Q: What surface does the binder cover on its target, bacterial NADH-quinone oxidoreductase subunit C?

Target: MGLEEIKQRFKKEFGDDKNILLWSERGYDYASVARDKIFNAVKILKDNFAFDMLMDLFCVDYLNYSTPLPEGSRFEIMTHLYSTKTGARIFIKSYYPSQSPAADSLTPLYPAADWFEREVFDMYGVEFKKHPDLRRILMYEGFEGHPLRKDYDIKKRQPLAALIKKEKSVFEK

Starting binder: DRDFEIFEYGDVFYIFYRDGNRFRPRKDRNGNIYISILIYFRDGDDDIYIFIYIFIDPDGNIDIFIFIRR

This is the structural model for those sequences.
């Protein structure tokens, strides 16, 4: 149930660590997983390591940051998993380019991913393949652009999620 | 032994509690503030997520969105 057991299971499943890195930092476990391996890695954590809860899935735009990233990367998606059985946590990082960023949806594994992925899509423009209904969740349908991108065009003044969006959000379940 | 942790990933402050709750304040280029709050609890056999998004524009106007999922 610890990080070393996860490392061994991932090594068996994915081979050498050039696709996957695992480490601990300040008492918390992290993984960096290639985007084409992230779905399978998360499935293993859910099925074999009791990570039954998706705590969060969010995006960071590192444009203009000096943070070291894999070559050609701009966006990081952080997936925070938790085990209600063991109390363990793991933070899983995956990286995406500036042009046409696309991830595999985690909705087949965690229903809660539905709205997290819609938030990321809405705010950052990351696509989620096989998401059952990928559309904006906070900004209204005609809103142009992705407001949390570091290069979002500040010259355009668009109303934020107005009354219409509020009504839709309240009725979406 | 704190009840919460604060982490910084780029411009994202990720604040989470041991009980499963968390929030993420952010600011866009126009000065709008976005606060994402998650509240999780178990109701019998169901897991319930309450997603609260708070938008504050530079003039201080506030919009709140609440989503509930089973």
């Amino acid at each position: 149930m610890g990080l070393e057991e996860i490392k061994q299971r991932f090594k068996k499943e994915f081979g050498d660590d050039k696709n996957i890195l695992l480490w601990s930092e300040r008492g918390y476990d992290y993984a960096s997983v290639a985007r084409d391996k992230i779905f399978n890695a998360v499935k293993i954590l859910k099925d074999n390591f009791a990570f039954d809860m998706l705590m969060d899935l969010f995006c960071v735009d590192y444009l203009n940051y000096s943070t070291p990233l894999p070559e050609g990367s701009r966006f990081e998606i952080m997936t925070h998993l938790y085990s209600t059985k063991t109390g363990a946590r793991i933070f899983i990082k995956s990286y995406y380019p500036s042009q046409s960023p696309a991830a595999d949806s985690l909705t087949p594994l965690y229903p809660a991913a539905d709205w997290f992925e819609r938030e990321v899509f809405d705010m950052y423009g990351v696509e989620f393949k096989k998401h059952p209904d990928l559309r904006r969740i906070l900004m209204y349908e005609g809103f142009e652009g992705h407001p949390l991108r570091k290069d979002y065009d500040i010259k355009k003044r668009q109303p934020l999620a107005a009354l219409i969006k509020k009504e839709k959000s309240v009725f979406e379940k | 032994d704190r009840d919460f942790e604060i982490f910084e990933y780029g411009d994202v402050f990720y604040i989470f509690y041991r009980d499963g709750n968390r929030f993420r304040p952010r600011k866009d280029r126009n000065g709008n503030i976005y606060i994402s709050i998650l509240i999780y609890f178990r109701d019998g056999d169901d897991d319930i997520y309450i997603f609260i998004y708070i938008f504050i524009d530079p003039d201080g106007n506030i919009d709140i969105f609440i989503f509930i999922r089973r």

A: It covers a sheet bearing target Asp56, Phe58 and His80, a helical stretch with Trp115, Phe116 and Glu119, and loops around Leu138 and Lys150. All structures and binding outcomes here come from computation, not experiment.

Q: Taking the starting binder as the incumbent, what does p.Arg24Tyr do?

A: Predicted binding is weaker. Binder Arg24 forms salt bridges with target Asp56 and Glu119 while lying against Phe58. Tyrosine keeps only the Phe58 contact, so the missing positive charge probably matters.

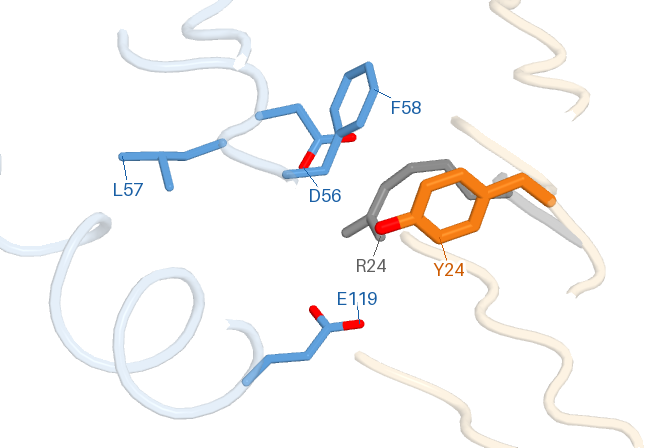
p.Arg24Tyr beside target Asp56, Phe58 and Glu119, with the old side chain gray, the new orange and target residues blue. The close-ups each come from a single predicted structure, whose polar contacts are dashed; only those that persist from model to model count as bonds in the text.

Q: What about p.Glu5Tyr with p.Tyr53Asn?

A: The pair is predicted to be deleterious. Binder position 5 loses its hydrogen bond to target Tyr28, and the smaller Asn53 keeps target Leu138 but no longer reaches Glu119. Either loss could be responsible.

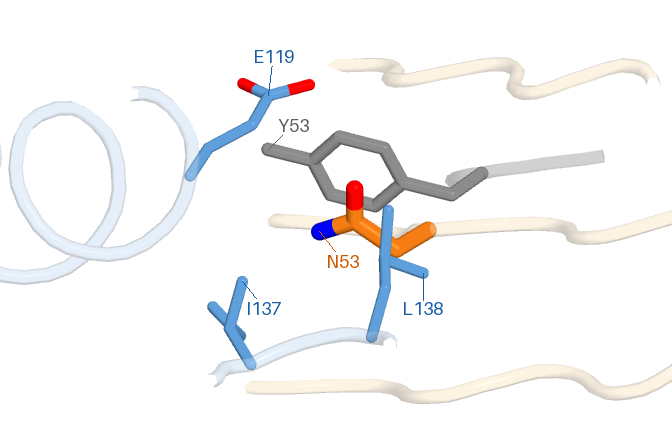
p.Tyr53Asn near target Glu119 and Leu138.

Q: And p.Phe7Tyr with p.Arg24Lys?

A: This mutant comes out behind in the prediction. Binder Tyr7 only grazes target Arg26 and Tyr28, where phenylalanine rests firmly. Lys24 pairs with target Asp56 but not Glu119, perhaps because it lacks arginine's broad, forked tip.

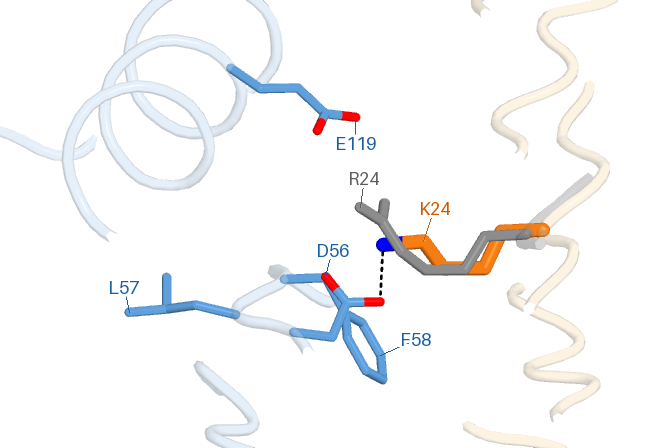
p.Arg24Lys among target Asp56, Phe58 and Glu119.

Q: How do p.Gly10Pro and p.Arg29Gln fare?

A: They are expected to enhance affinity, and this mutant becomes the incumbent. Proline settles against target Val60, Tyr62 and Tyr65, which glycine hardly reaches, and may stiffen the binder loop. Gln29 stays against target Ile154 and hydrogen-bonds to the backbone of Lys150 instead of Tyr152. Their contributions cannot be separated.

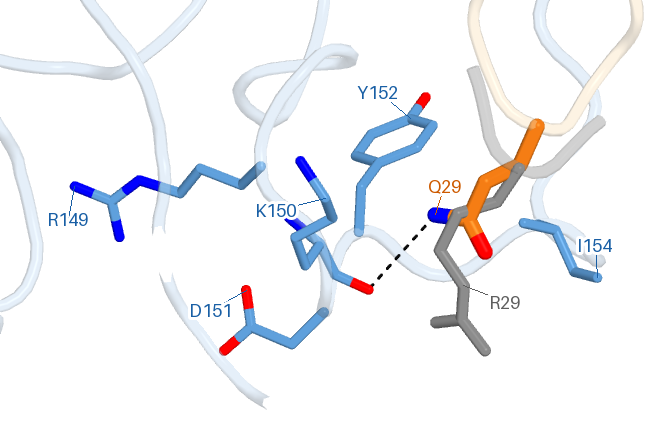
p.Arg29Gln by target Lys150, Tyr152 and Ile154.

Q: What happens with p.Asn61Leu?

A: It is predicted to be neutral and is not kept. Neither side chain makes lasting contact with the target.

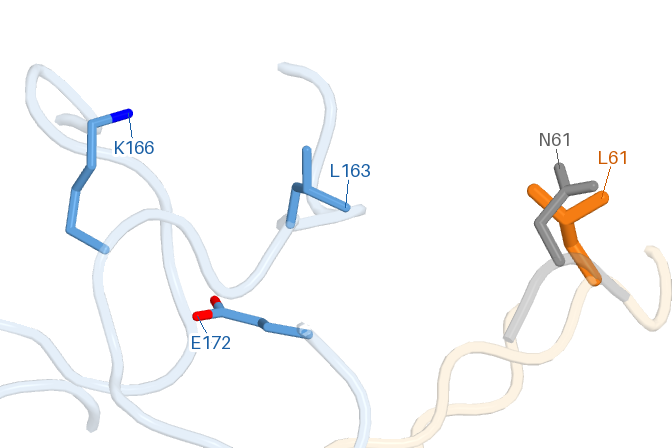
p.Asn61Leu with target Leu163, Lys166 and Glu172.

Q: What about p.Asp11Glu with p.Arg22Asp?

A: Predicted binding weakens. Binder Glu11 retains the salt bridge to target Lys150 and adds a hydrogen bond to Tyr124. At binder position 22, however, a salt bridge to target Asp56 and a bond to the Met55 backbone give way to two neighbouring negative charges. That repulsion is the likelier cause.

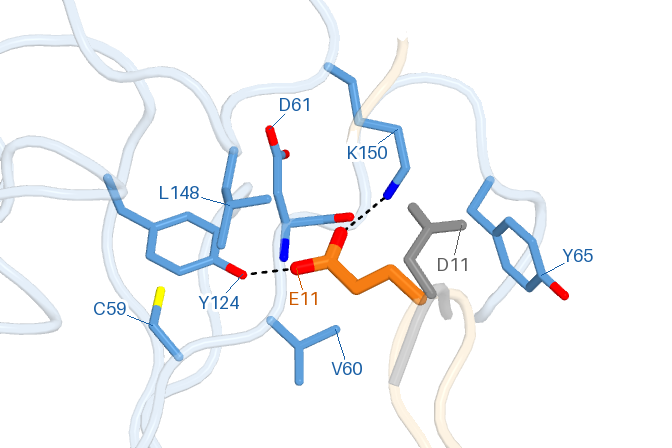
p.Asp11Glu near target Tyr65, Tyr124 and Lys150.

Q: And p.Asp63Tyr?

A: The edit is predicted to be beneficial and joins the incumbent. Aspartate only brushes target Ala162 and Lys166, whereas the ring lies against Leu160, plausibly burying nonpolar surface. New contacts from binder Tyr9 to target Glu76 and Met78 may also help.

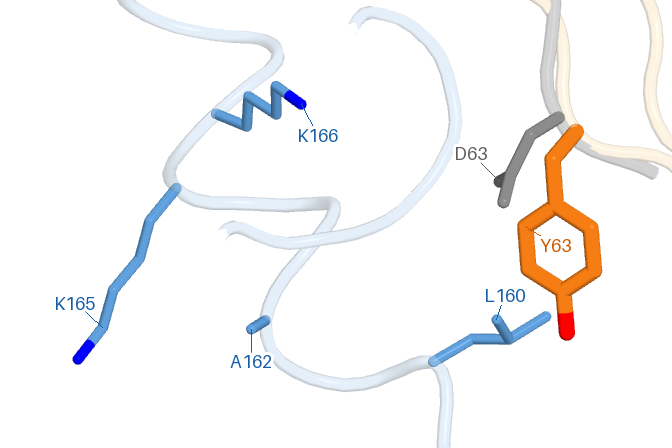
p.Asp63Tyr beside target Leu160, Ala162 and Lys166.

Q: What do p.Pro10His, p.Arg26Ile and p.Gln29Tyr do together?

A: Predicted binding is much weaker. Binder His10 gains a hydrogen bond to target Tyr62, but Ile26, now against target Leu148, cannot make arginine's bonds to Tyr124 and the Cys59 backbone. Binder Tyr29 loses glutamine's bonds to the backbone of target Arg149 and Lys150. These polar losses may outweigh the gain.

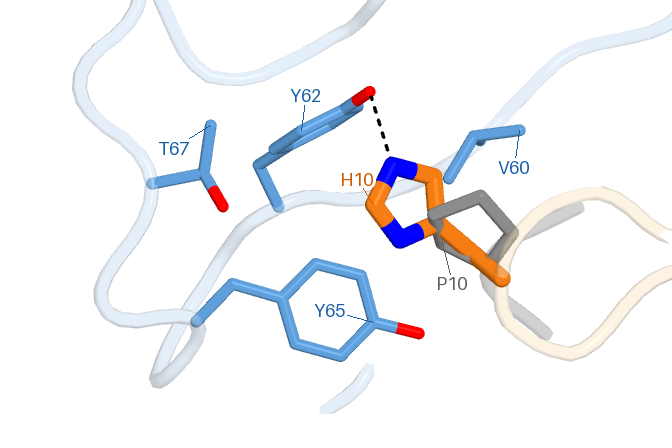
p.Pro10His against target Val60, Tyr62 and Tyr65.

Q: How about p.Leu38Phe with p.Asn61Asp?

A: They are expected to reduce affinity. Binder Phe38 adds target Ala112 to leucine's partners, Met55 and Phe116, while position 61 stays out of contact. Binder Tyr9 loses its hydrogen bond to target Lys93, but the edited residues' own contacts do not explain the decline.

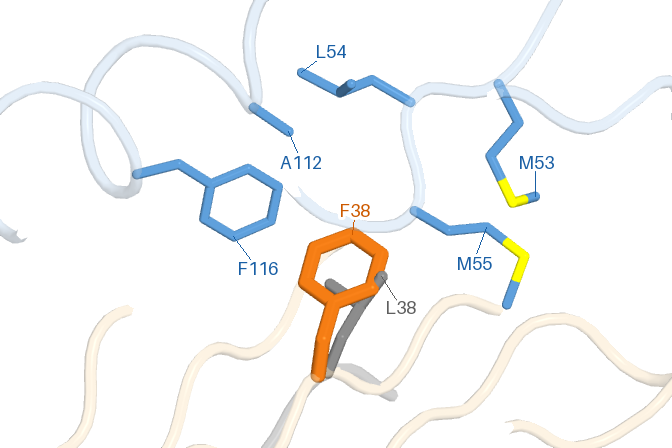
p.Leu38Phe among target Met55, Ala112 and Phe116.

Q: And p.Lys27Glu, p.Tyr40Phe and p.Asn61Asp?

A: This mutant comes out ahead in the prediction, and all three edits enter the incumbent. Binder position 27 still skims target Leu148, Phe40 keeps tyrosine's contacts with target Met53 and Thr84, and position 61 remains unengaged. Binder Arg42 gains a hydrogen bond to target Thr84, but that also appears with the neutral p.Asn61Leu, so the cause is unclear.

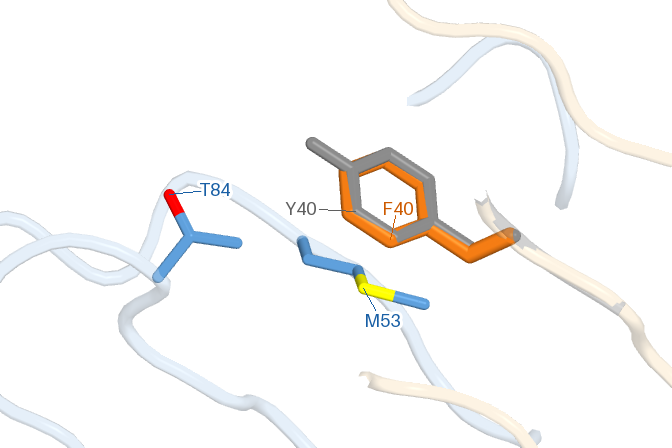
p.Tyr40Phe beside target Met53 and Thr84.

Q: What does p.Asn21Val do?

A: It is predicted to be strongly deleterious. Both residues scarcely meet target Met55, so local contacts offer no explanation. Binder Ile66 and Ile68 form new backbone bonds with target Val170 and Glu172, while binder Tyr34 leaves target Met139, suggesting a wider rearrangement.

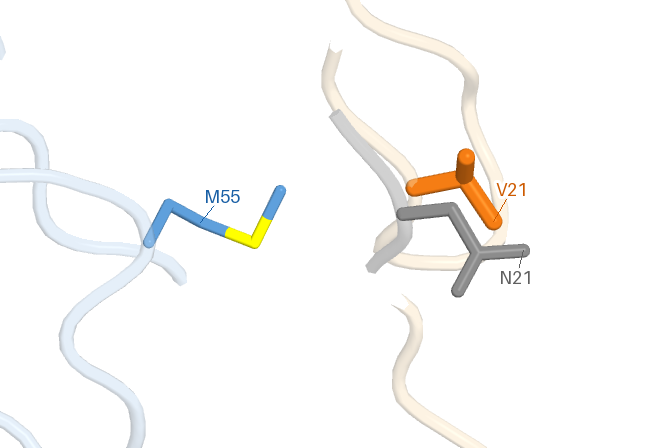
p.Asn21Val near target Met55.

Q: What about p.Tyr14Leu, p.Arg24Tyr and p.Phe67Tyr?

A: The mutant falls far behind in the prediction, and its placement is too uncertain to assign contacts. In the incumbent, binder Tyr14 hydrogen-bonds to target His80, Arg24 bridges the target's acidic pair, and Phe67 rests on target Trp115 and Ile137. Only p.Arg24Tyr has a predicted cost shown in isolation.

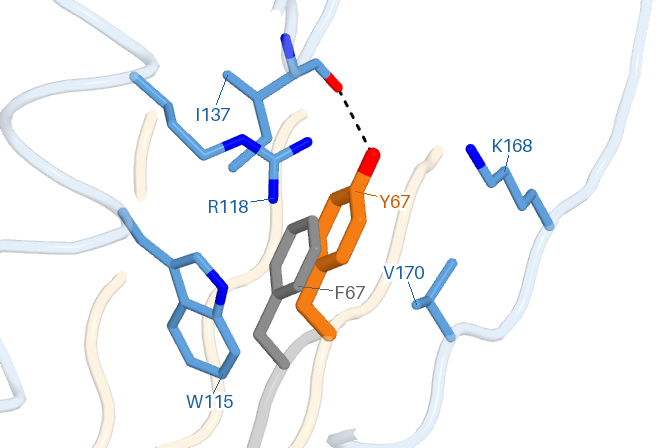
p.Phe67Tyr near target Trp115 and Ile137.

Q: And p.Tyr17Met, p.Glu27Met and p.Phe67Leu?

A: Expected affinity drops sharply. Binder Met17 preserves the backbone bond to target Arg89, and Met27 gives up only a faint touch on target Leu148. The smaller Leu67 keeps target Trp115 but loses Ile137, and binder Tyr9 leaves target Glu76 and Met78. Poorer packing may contribute, though no edit is isolated.

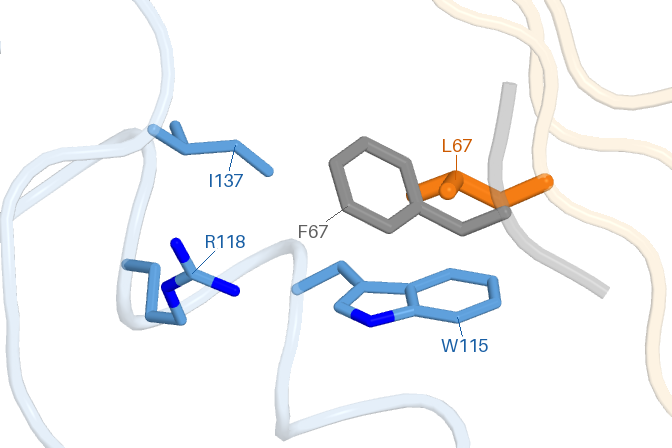
p.Phe67Leu with target Trp115, Arg118 and Ile137.

Q: How do p.Tyr14His, p.Phe55Tyr and p.Phe67Tyr fare?

A: Together they are predicted to be deleterious. The shorter His14 hydrogen-bonds to target Asp56 instead of His80. Binder Tyr55 trades target Leu138 and Leu160 for Met139, while Tyr67 keeps phenylalanine's partners, making the first two edits the likelier causes.

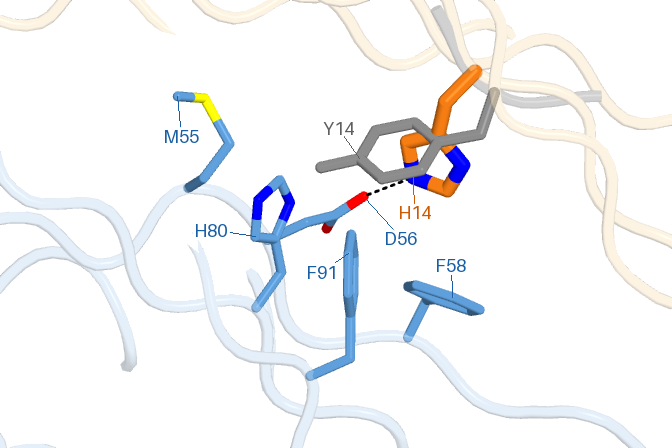
p.Tyr14His among target Asp56, Phe58 and His80.

Q: What happens with p.Asp11Ser, p.Phe16Gln and p.Gln29Leu?

A: Predicted binding is far weaker, with no reliable arrangement of the complex. The edits remove the charge that pairs with target Lys150, the ring nestled among target Tyr28, His80, Arg89 and Phe91, and the amide that bonds to the target's loop backbone. Any of these could matter.

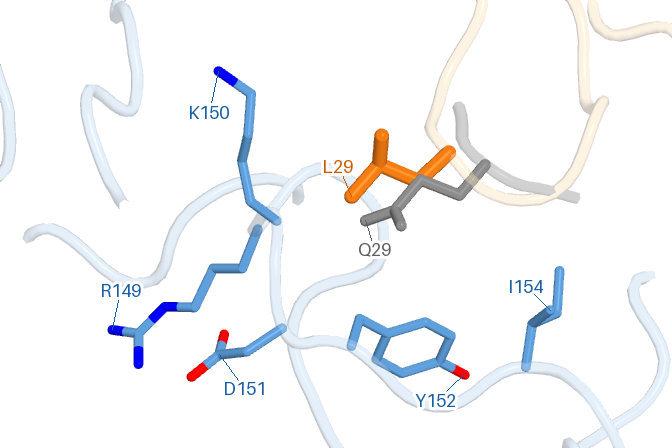
p.Gln29Leu by target Arg149, Lys150 and Ile154.

Q: What about p.Asp11Glu, p.Arg24Ser and p.Phe51Arg?

A: They are expected to reduce affinity greatly, and the docking is again uncertain. Binder Glu11 keeps its negative charge, but Ser24 cannot form arginine's salt bridges. Arg51 puts a charge where phenylalanine meets target Trp115, Phe116 and Ile137, probably a poor match for that nonpolar patch.

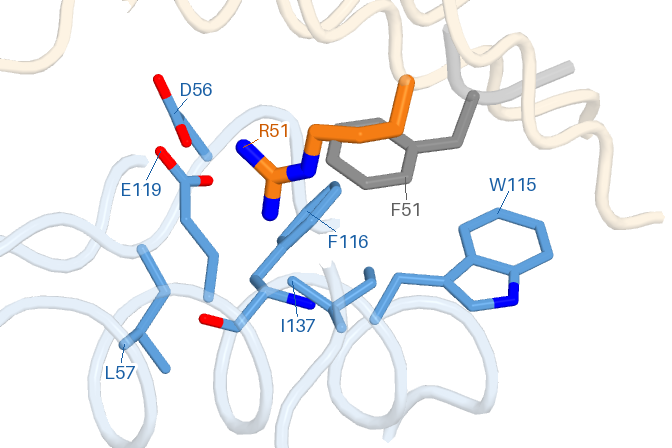
p.Phe51Arg, laid onto the incumbent's pose, near target Trp115, Phe116 and Ile137.

Q: And p.Arg24Phe?

A: It comes out far behind in the prediction. Like tyrosine, the ring keeps target Phe58 but loses both salt bridges. Binder Arg22 and Arg26 take up target Glu119, apparently without compensating.

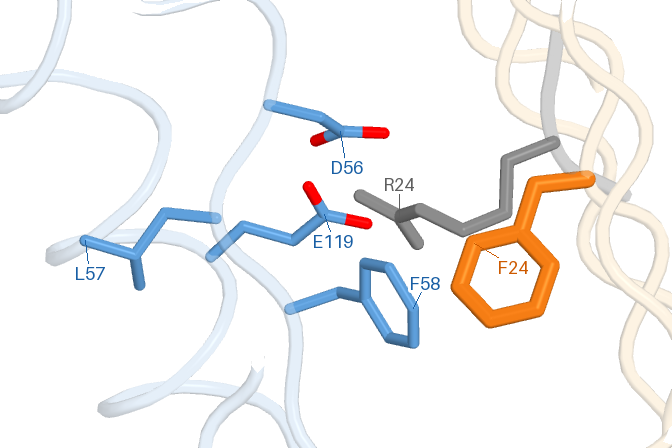
p.Arg24Phe beside target Asp56, Phe58 and Glu119.

Q: Which design is best overall?

A: The incumbent carrying p.Gly10Pro, p.Lys27Glu, p.Arg29Gln, p.Tyr40Phe, p.Asn61Asp and p.Asp63Tyr. Its predicted binding is much stronger than the starting binder's, and its interface is modelled with confidence.

Final binder: DRDFEIFEYPDVFYIFYRDGNRFRPREDQNGNIYISILIFFRDGDDDIYIFIYIFIDPDGDIYIFIFIRR

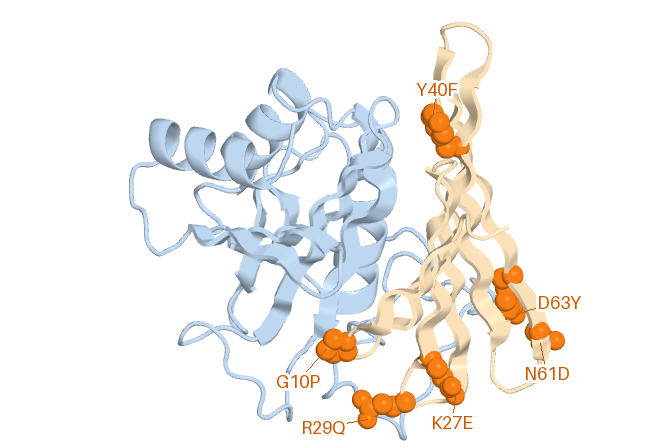
The final complex, with the target pale blue, the binder pale orange and side chains that differ from the start as orange spheres.

Q: What does this target want from a binder?

A: The predictions favor positive charge facing target Asp56 and Glu119, most clearly arginine at binder position 24, supported by Arg22. Binder Arg26 and Gln29 supply hydrogen bonds to the target backbone, and Asp11 pairs with target Lys150.

Around these, they favor binder rings: Phe7, Tyr9, Tyr14 and Phe16 over the target's sheet, and Phe51, Tyr53, Phe55 and Phe67 across target Trp115, Phe116, Ile137 and Leu138. Binder Pro10 and Tyr63 also belong to favored designs, though only the tyrosine is assessed alone.

They disfavor an uncharged ring at binder position 24 and valine at 21. With less certainty, since the edits come in groups, they also argue against an acid at 22, a charge at 51, and smaller replacements for the interface rings.